Side-chain replacements in an antibody Fv modelled against a halobacterial output domain protein

The target is a halobacterial output domain-containing protein from the archaeal order Haloferacales; the sequence used may represent a single domain. The site is a largely helical surface that combines nonpolar side chains with many acidic ones. All structures and binding changes described here come from computation, not from laboratory measurement.

Target sequence: MKTHTFDWKSGSEPSVAIVTAVADTVDKSPSLLPPLQQYIEVDSIDTLLLDSAENGRVIQLSFTYAKTDVTVTSDGYGVVEYGP

Starting Fv, heavy and light variable domains: VH: DVQLQESGPSLVKPSQTLSLTCSVTGDFDSRINWSWIRKFPGNRLEYMGYVAYVGITKYNPSLKSRISITRDTSKNQYYLDLNSVTTEDTATYYCANRNGDYWGQGTLVTVSA VL: DIVLTQSPATLSVTPGNSVSLSCRASQSVYSRLHWYQQKSHESPRLLIKYASTLESGIPSRFSGSGSGTDFTLSINSVETEDFGMYFCQQTRQSPRTFGGGTKLEIK

Predicted complex (target, then binder):
């Protein structure tokens, strides 16, 4: 089990932060990962997280991507868990 | 201290592909996302789309299957391809970072027979 | 698409006076509304980000206010270098959209 925490508020969109964190966790170039946009609506995820962060709504999203478990919350916290 | 420069043809015939290059120089964070914006005659601005450093792309639905934005990180170059152009694609094209801090000088592209 | 309506289309002002430019969104953009200036033969220049945050290097006579659907760019004591076009931009939803612009010109 490998765990990597990250902050999705500090730069680019949440979706970009997610792919970056997953790439770091699995030790691969981002270009070698499955395209995130093939699995989820990246515009919808970005809008939801950014809106919730601004309006104070507390939300948590969890999903599987590139054989990792990703969890992100509206406060900017993210975690990637990889491995058995 | 980042500089962007658009380059490419100033005249394109209808139905052809408009291809532009954005060259980036200076001291910049390689994790920056780069976008293309165009300004039509009459001062209307349109955000065309962007490519993230991790390969995510987002395109304006109005341009849907006609647009492609790609990058060559080894050359610090970003590319716009717009297929099947018409005279309505005549505009000044800008590259810019996604946050809007840095813009190129713009390049006028005229689409005419 | 989120439509941004800027008013007035043209604003004539004598240097030294203050002005306010309006931008209204067709739906809430929270605070993800930004202001750009574009002078003749120049590229757009970011002035205000996130409704009210002044971009580094921009004179303090520029300020922004508003949230949701109604936004204002204010220029205190307009200077001759301030004449040109002003655009608002929303970044809440894709596609990002711009307003139609306000031309600030000398009276």
């Amino acid at each position: 089990m490998k765990t990597h925490t990250f902050d999705w508020k500090s730069g680019s969109e949440p979706s970009v932060a997610i792919v970056t964190a997953v790439a770091d966790t699995v030790d691969k170039s981002p270009s070698l990962l499955p395209p995130l946009q093939q699995y989820i609506e990246v515009d919808s995820i970005d809008t939801l997280l950014l809106d919730s962060a601004e309006n104070g709504r507390v939300i948590q999203l969890s999903f599987t991507y590139a054989k990792t478990d990703v969890t992100v919350t509206s406060d900017g916290y993210g975690v990637v868990e990889y491995g058995p | 201290d980042v500089q962007l420069q658009e380059s490419g043809p100033s005249l394109v015939k209808p139905s052809q592909t408009l291809s532009l290059t954005c060259s980036v120089t200076g001291d910049f964070d390689s994790r920056i996302n780069w976008s293309w914006i165009r300004k039509f005659p009459g001062n209307r601005l349109e955000y065309m789309g962007y490519v993230a450093y991790v390969g995510i792309t987002k395109y304006n639905p109005s341009l849907k299957s006609r647009i492609s934005i790609t990058r060559d990180t080894s050359k610090n170059q970003y590319y716009l391809d717009l297929n099947s152009v018409t005279t309505e694609d005549t505009a000044t094209y800008y590259c810019a970072n996604r946050n809007g801090d840095y813009w190129g000088q713009g390049t006028l592209v005229t689409v005419s027979a | 698409d989120i439509v941004l309506t800027q008013s007035p289309a043209t604003l004539s002002v004598t240097p030294g006076n203050s002005v306010s430019l309006s931008c209204r969104a067709s739906q809430s953009v929270y605070s993800r509304l930004h202001w750009y200036q574009q002078k003749s033969h120049e590229s757009p220049r970011l002035l205000i980000k996130y409704a009210s945050t002044l971009e580094s290097g921009i004179p303090s006579r520029f300020s922004g206010s508003g949230s949701g659907t109604d936004f204002t760019l204010s220029i205190n004591s307009v200077e001759t270098e301030d004449f040109g076009m002003y655009f608002c931009q929303q970044t809440r939803q894709s596609p990002r959209t711009f307003g139609g612009g306000t031309k600030l010109e000398i009276k």

Residues are numbered sequentially along each chain, not by an antibody numbering scheme. The site includes the target's loop residues Ser12 and Glu13, the nonpolar Val16, Val19, Pro30, Leu36, Val42 and Leu50, and the acidic Asp24, Asp43, Asp46, Asp51 and Glu54. Each mutant is built on the running best, initially the starting Fv, and compared with it.

1. This mutant combines heavy-chain I56G with light-chain R32Q and Q93L. Ile56, in CDR-H2, lies against target Ser15, Val16 and Val19. Arg32, in CDR-L1, rests on target Leu50 and Asp51 and forms salt bridges with Asp51 and Glu54, while Gln93, in CDR-L3, has no stable contact. Looking at these replacements, the predicted binding verdict is strongly unfavorable, and they are dropped. No reliable complex emerges. Glycine removes a hydrophobic side chain and glutamine removes a positive charge facing acidic residues; either could account for the loss.

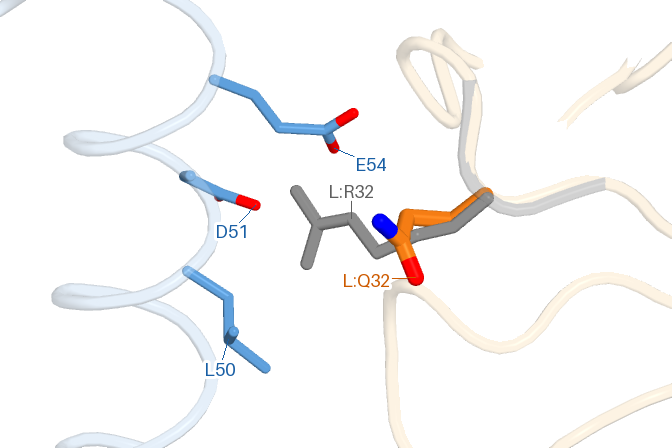
Light-chain R32Q laid onto the earlier design's pose near target Leu50, Asp51 and Glu54, with the old side chain gray, the new one orange and target residues blue. The close-ups each come from a single predicted structure, whose polar contacts are dashed; some don't hold up in repeat predictions, and the text doesn't count them.

2. Heavy-chain T57Y is paired with light-chain Q93K. Thr57, in CDR-H2, only grazes target Gln37, and Gln93 makes no lasting contact. With both replacements in place, the binder is predicted to roughly match the running best, and neither is kept. Tyr57 now leans on target Gln37 and Lys93 on target Thr47. These added contacts with polar side chains appear to be worth little together.

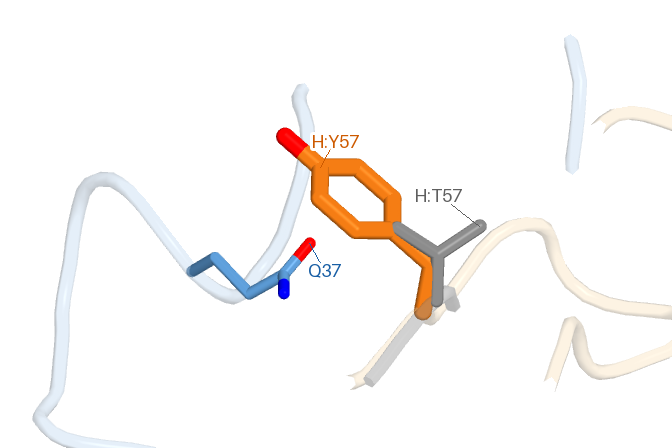
Heavy-chain T57Y beside target Gln37.

3. Light-chain Q93K and S94T change adjacent CDR-L3 positions. Gln93 is not steadily engaged, and Ser94 only brushes target Asp43. Modeling suggests that, upon these replacements, the binder gains affinity for the target, and the mutant becomes the running best. Lys93 lies against target Thr47 and Thr94 against Asp43. Threonine keeps a hydroxyl while adding a methyl group that may improve the fit, and lysine suits an acidic neighborhood. The neutral result with Q93K in mutant 2 hints that Thr94 matters, but neither replacement is tested alone.

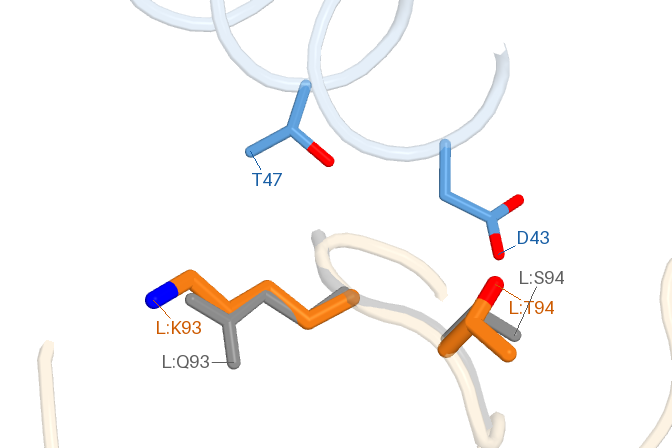
Light-chain S94T and Q93K with target Asp43 and Thr47.

4. Heavy-chain Y53S and G55Q both fall in CDR-H2. Tyr53 contacts target Val16 and hydrogen-bonds to Thr20, while Gly55 sits just within reach of target Gln37. For this pair, predicted binding to the target is much lower, and the running best stands. The Fv cannot be placed with confidence. Serine lacks the ring and reach of tyrosine, and glutamine may strain a turn that relies on the backbone freedom of glycine; the two effects cannot be separated.

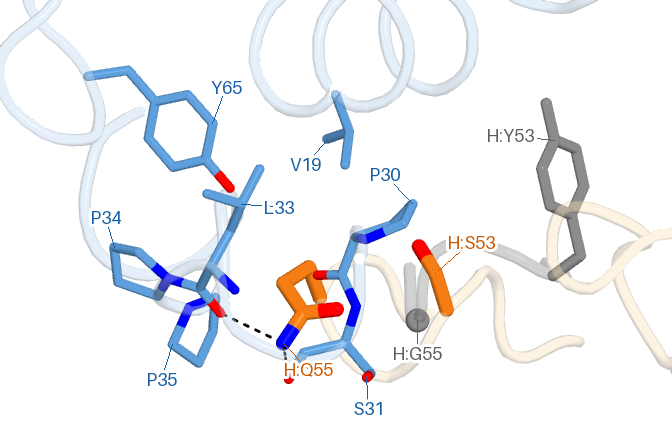
Heavy-chain G55Q and Y53S, with target residues including Val19, Pro30, Ser31 and Tyr65.

5. Light-chain S31Y and R32W put aromatic rings into CDR-L1. Ser31 hydrogen-bonds to target Glu54, and Arg32 touches Leu50 and pairs with Asp51 and Glu54. Looking at the double replacement, the computed binding verdict is strongly unfavorable, and it is discarded. The model yields no dependable binding arrangement. A small hydroxyl and a cation complement these target carboxylates, whereas bulky neutral rings would probably crowd them without balancing their charge.

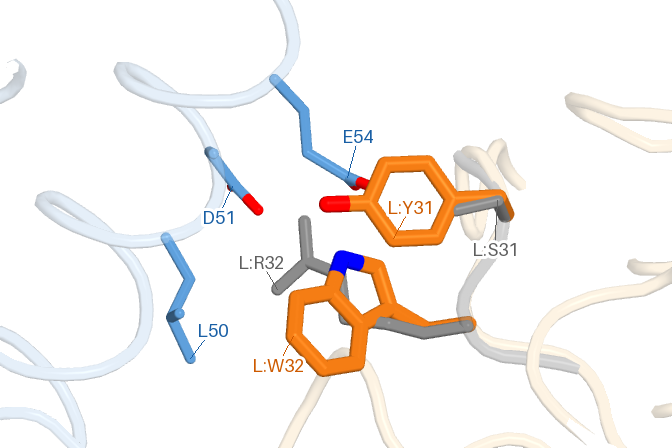
Light-chain R32W and S31Y superimposed on the earlier design's pose, with target Leu50, Asp51 and Glu54.

6. Heavy-chain I32T alters a CDR-H1 residue that has no consistent contact with the target. With I32T in place, the binder is expected to perform about as well as the running best, so isoleucine stays. Thr32 is likewise unengaged. Elsewhere, the heavy-chain Gly55 backbone and Thr57 gain hydrogen bonds to target Gln37 with no evident benefit. The position probably tolerates the change because it lies away from the interface.

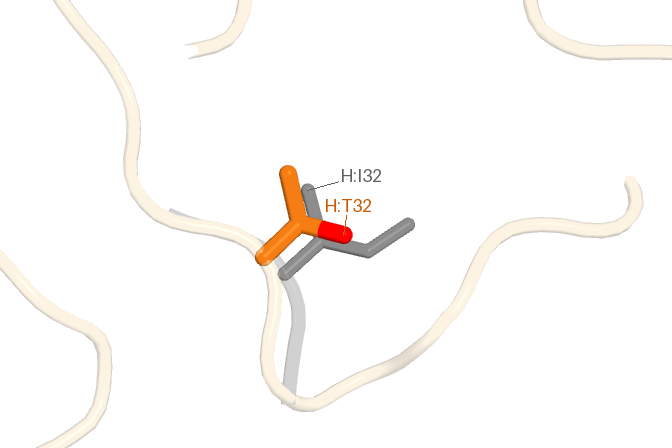
Heavy-chain I32T, with no target residue near enough to be drawn.

7. Heavy-chain R98L replaces a CDR-H3 arginine that lies against target Glu13 and forms a salt bridge with it. Modeling suggests that, upon R98L, the binder gains affinity for the target, and this mutant becomes the running best. Leu98 only skims target Ser12 and Glu13, so the contacts do not explain the gain. One possibility is that Glu13, which pairs with heavy-chain Lys58 from the start, gains too little from another cation to offset confining a long, charged side chain.

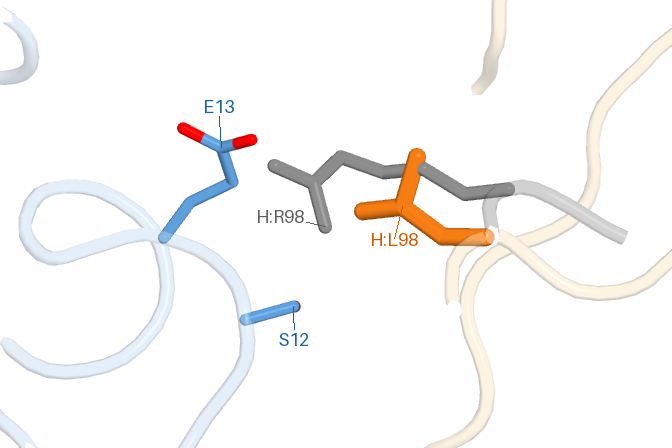
Heavy-chain R98L near target Ser12 and Glu13.

8. Heavy-chain I56Y is combined with light-chain S31Y. Ile56 covers target Ser15, Val16 and Val19, and Ser31 hydrogen-bonds to target Glu54 through both backbone and side chain. For these replacements, modelled binding to the target is far lower, and both are set aside. No trustworthy pose is obtained. Tyrosine may be too large at either position. Each is also changed in an earlier mutant with a large predicted loss (1 and 5), but never alone.

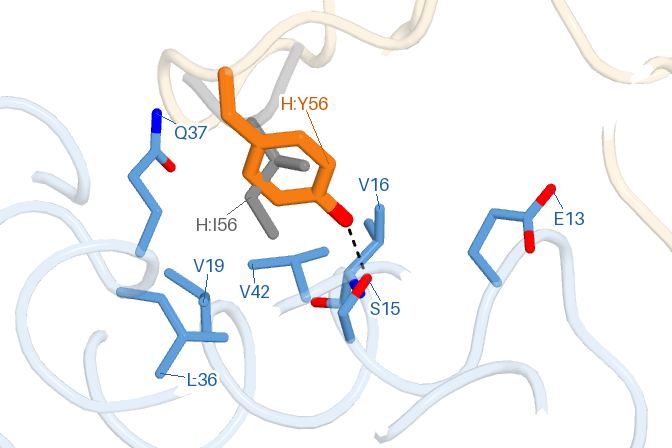
Heavy-chain I56Y among target residues including Ser15, Val16, Val19, Leu36 and Val42.

9. Heavy-chain V54L and T57G modify CDR-H2. Val54 nestles against target Val16, Val19 and Pro30, whereas Thr57 makes only glancing contact with Gln37. Looking at this pair, the predicted binding verdict is strongly unfavorable, and the running best is unchanged. The position of the Fv becomes uncertain. Leucine is hydrophobic like valine but longer and differently branched, so it may overfill the space; glycine at position 57 could also loosen the loop.

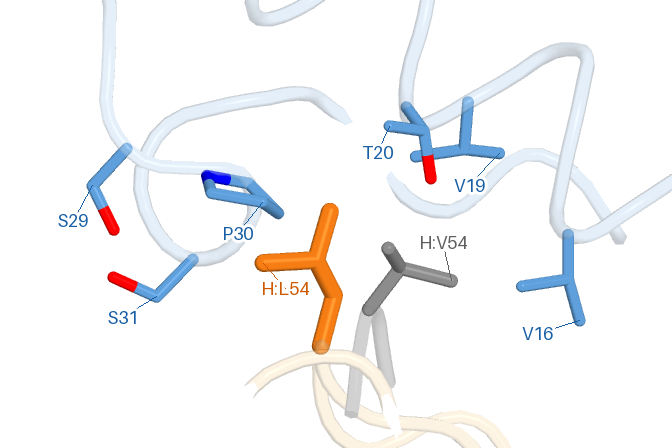
Heavy-chain V54L overlaid on the earlier design's pose, with target residues including Val16, Val19, Thr20 and Pro30.

10. Light-chain Y30Q replaces a CDR-L1 tyrosine that spreads across target Asp51, Glu54 and Asn55 and hydrogen-bonds to Asn55. With Y30Q in place, the binder is predicted to underperform the running best, and tyrosine is retained. Gln30 preserves the hydrogen bond and still contacts Asp51 and Glu54, but no longer lies against Asn55. This suggests that the broad face of the ring contributes something a hydrogen bond alone cannot supply.

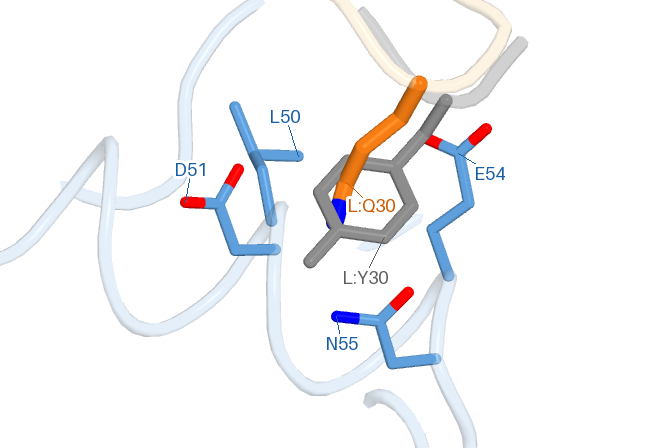
Light-chain Y30Q with target Leu50, Asp51, Glu54 and Asn55.

11. Heavy-chain R31H and V54Y accompany light-chain R32M. Arg31, in CDR-H1, lightly contacts target Thr20 and Asp24. Val54 sits against target Val16, Val19 and Pro30, and Arg32 contacts Leu50 and bridges Asp51 and Glu54. Modeling suggests that, upon these replacements, the binder loses much of its affinity for the target, and none is carried forward. No well-defined complex results. Methionine cannot form salt bridges and tyrosine is much bulkier than valine. Both are plausible causes, echoing mutants 1, 5 and 9, although histidine may also contribute.

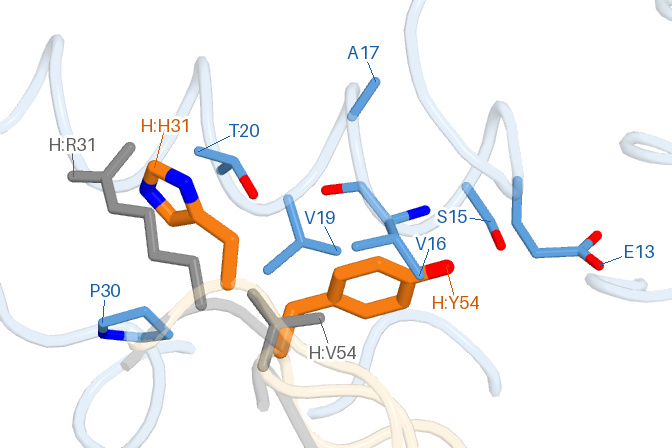
Heavy-chain V54Y and R31H laid onto the earlier design's pose, with target residues including Val16, Val19, Thr20 and Pro30.

12. This mutant carries heavy-chain F28S, Y50W and T57Y. Phe28, in CDR-H1, has no regular target contact; in CDR-H2, Tyr50 now only grazes target Glu13 and Thr57 only grazes Gln37. For this combination, predicted binding to the target is higher, and it becomes the running best. Trp50 lies against target Glu13 and Val16, Tyr57 rests on Gln37, and Ser28 remains unengaged. Heavy-chain Ile56 additionally reaches target Leu36 and Val42, while heavy-chain Asn33 loses a hydrogen bond to Ser12 and Tyr53 loses contact with Val16. The larger indole ring may help CDR-H2 cover the nonpolar patch more fully, but no single replacement can be credited.

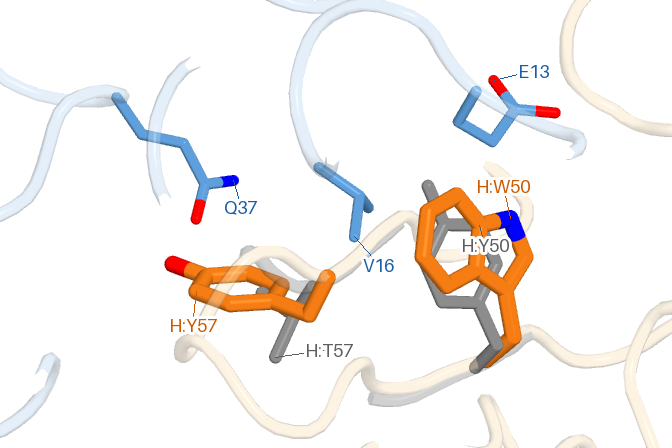
Heavy-chain Y50W and T57Y with target Glu13, Val16 and Gln37.

13. Heavy-chain G55F and I56T change neighboring CDR-H2 residues. Gly55 is in marginal contact with target Gln37, and Ile56 fits against Ser15, Val16, Val19, Leu36 and Val42. Looking at these replacements, the modelled binding verdict is strongly unfavorable, and they are not adopted. Phe55 meets target Ser31, but Thr56 only brushes Ser15, Val19, Leu36, Gln37 and Val42. Light-chain Ser31 also loses a hydrogen bond to target Glu54. The smaller, polar threonine probably leaves the hydrophobic patch poorly filled, and phenylalanine may shift the loop.

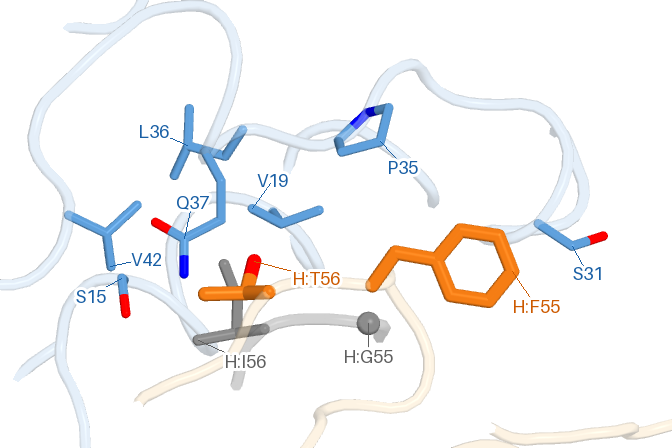
Heavy-chain I56T and G55F, with target residues including Val19, Ser31, Leu36 and Val42.

14. Heavy-chain G55E is joined by light-chain Y30I and R92S. Gly55 just reaches target Gln37, Tyr30 covers Asp51, Glu54 and Asn55 with a hydrogen bond to the last, and Arg92, in CDR-L3, forms a salt bridge with Asp51. With these replacements in place, the binder is expected to fall far short of the running best, which is kept. The Glu55 backbone hydrogen-bonds to target Gln37, but Ile30 contacts only Glu54 and Ser92 merely skims Leu50. The unchanged light-chain Ser31 loses a hydrogen bond to Glu54, and Arg32 loses its salt bridges. The light-chain contacts thus seem interdependent, and shifting charge toward negative is probably unhelpful against this acidic surface.

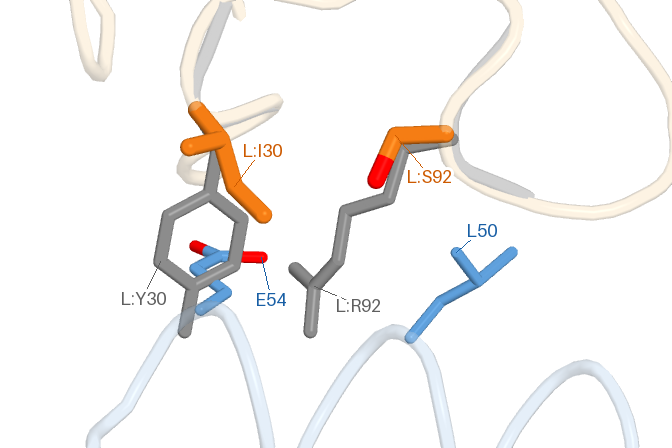
Light-chain Y30I and R92S near target Leu50 and Glu54, with the old binder laid onto the new pose.

15. Heavy-chain Y53F is paired with light-chain Y30A. Tyr53 now rests on target Pro30, and Tyr30 retains its contacts with Asp51, Glu54 and Asn55. Modeling suggests that, upon these replacements, the binder's affinity for the target drops sharply, and both are dropped. Phe53 contacts target Thr20 and Pro30, while Ala30 reaches only Glu54. Light-chain Ser31 loses its hydrogen bonds to Glu54, and light-chain Arg32 gives up its salt bridge to Asp51 and hydrogen-bonds to the target backbone at Gly11 and Ser12. Given mutant 10, removal of the Tyr30 ring is the likelier cause of this rearrangement, though Y53F is not tested separately.

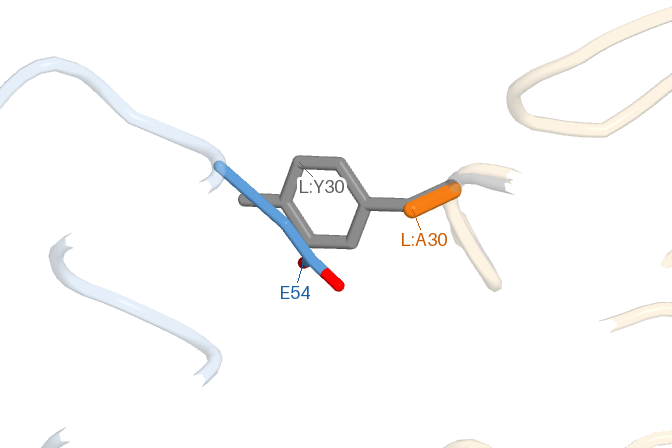
Light-chain Y30A beside target Glu54, with the old binder superimposed on the new pose.

16. Heavy-chain L98R returns arginine to CDR-H3, where Leu98 makes only light contact with target Ser12 and Glu13. For L98R, computed binding to the target is lower, and leucine stays. Arg98 re-forms the salt bridge with Glu13, so the contacts again fail to explain the result. It agrees with mutant 7 in a different background. Because heavy-chain Lys58 and light-chain Arg96 both pair with Glu13 in the running best, a further cation may crowd the site with like charge.

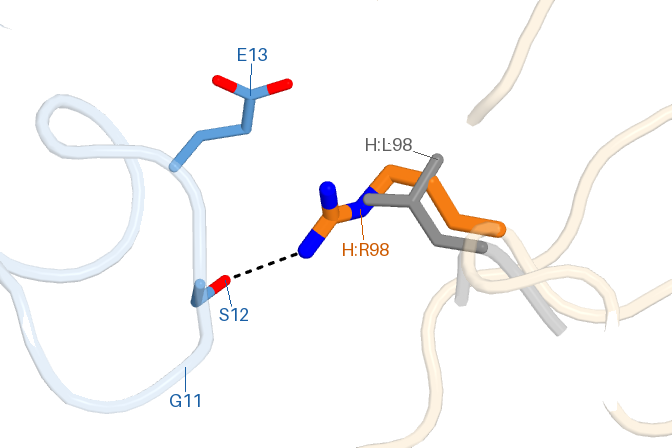
Heavy-chain L98R near target Gly11, Ser12 and Glu13.

The best design overall is mutant 12, which carries heavy-chain F28S, Y50W, T57Y and R98L and light-chain Q93K and S94T. Its interface is modelled with confidence, and it is predicted to bind far better than the starting Fv.

Final sequence: VH: DVQLQESGPSLVKPSQTLSLTCSVTGDSDSRINWSWIRKFPGNRLEYMGWVAYVGIYKYNPSLKSRISITRDTSKNQYYLDLNSVTTEDTATYYCANLNGDYWGQGTLVTVSA VL: DIVLTQSPATLSVTPGNSVSLSCRASQSVYSRLHWYQQKSHESPRLLIKYASTLESGIPSRFSGSGSGTDFTLSINSVETEDFGMYFCQQTRKTPRTFGGGTKLEIK

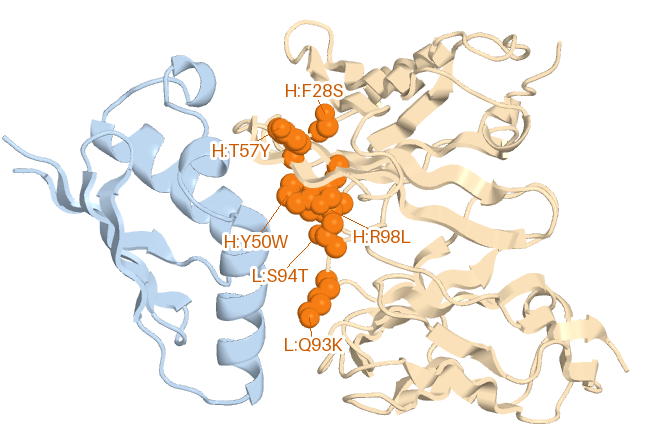
The whole final complex, with the target pale blue, the binder pale orange and side chains that differ from the start shown as orange spheres.

Against this target, the predictions favor a close hydrophobic fit from CDR-H2. Heavy-chain Val54 and Ile56 supply compact, branched side chains to the patch formed by target Val16, Val19, Pro30, Leu36 and Val42, flanked by aromatic rings at heavy-chain positions 50, 53 and 57. Around the patch, the predictions favor positive charges and hydroxyls facing the target's carboxylates. Heavy-chain Lys58 pairs with Glu13, Asp43 and Asp46, and heavy-chain Arg31 with Asp24. Light-chain Arg32 pairs with Asp51 and Glu54, Arg92 with Asp51 and Arg96 with Glu13, while light-chain Ser31 and Thr94 hydrogen-bond to Glu54 and Asp43, respectively. Light-chain position 30 does best with tyrosine, lying across target Asp51, Glu54 and Asn55.

The predictions disfavor resizing heavy-chain Val54 or Ile56, adding a side chain at heavy-chain Gly55, enlarging light-chain Ser31 and removing the charge of light-chain Arg32 or Arg92, although all of this evidence comes from combined replacements. Single replacements argue against trading the light-chain Tyr30 ring for glutamine and against adding salt bridges indiscriminately: at heavy-chain position 98, the predictions favor leucine over another arginine beside target Glu13.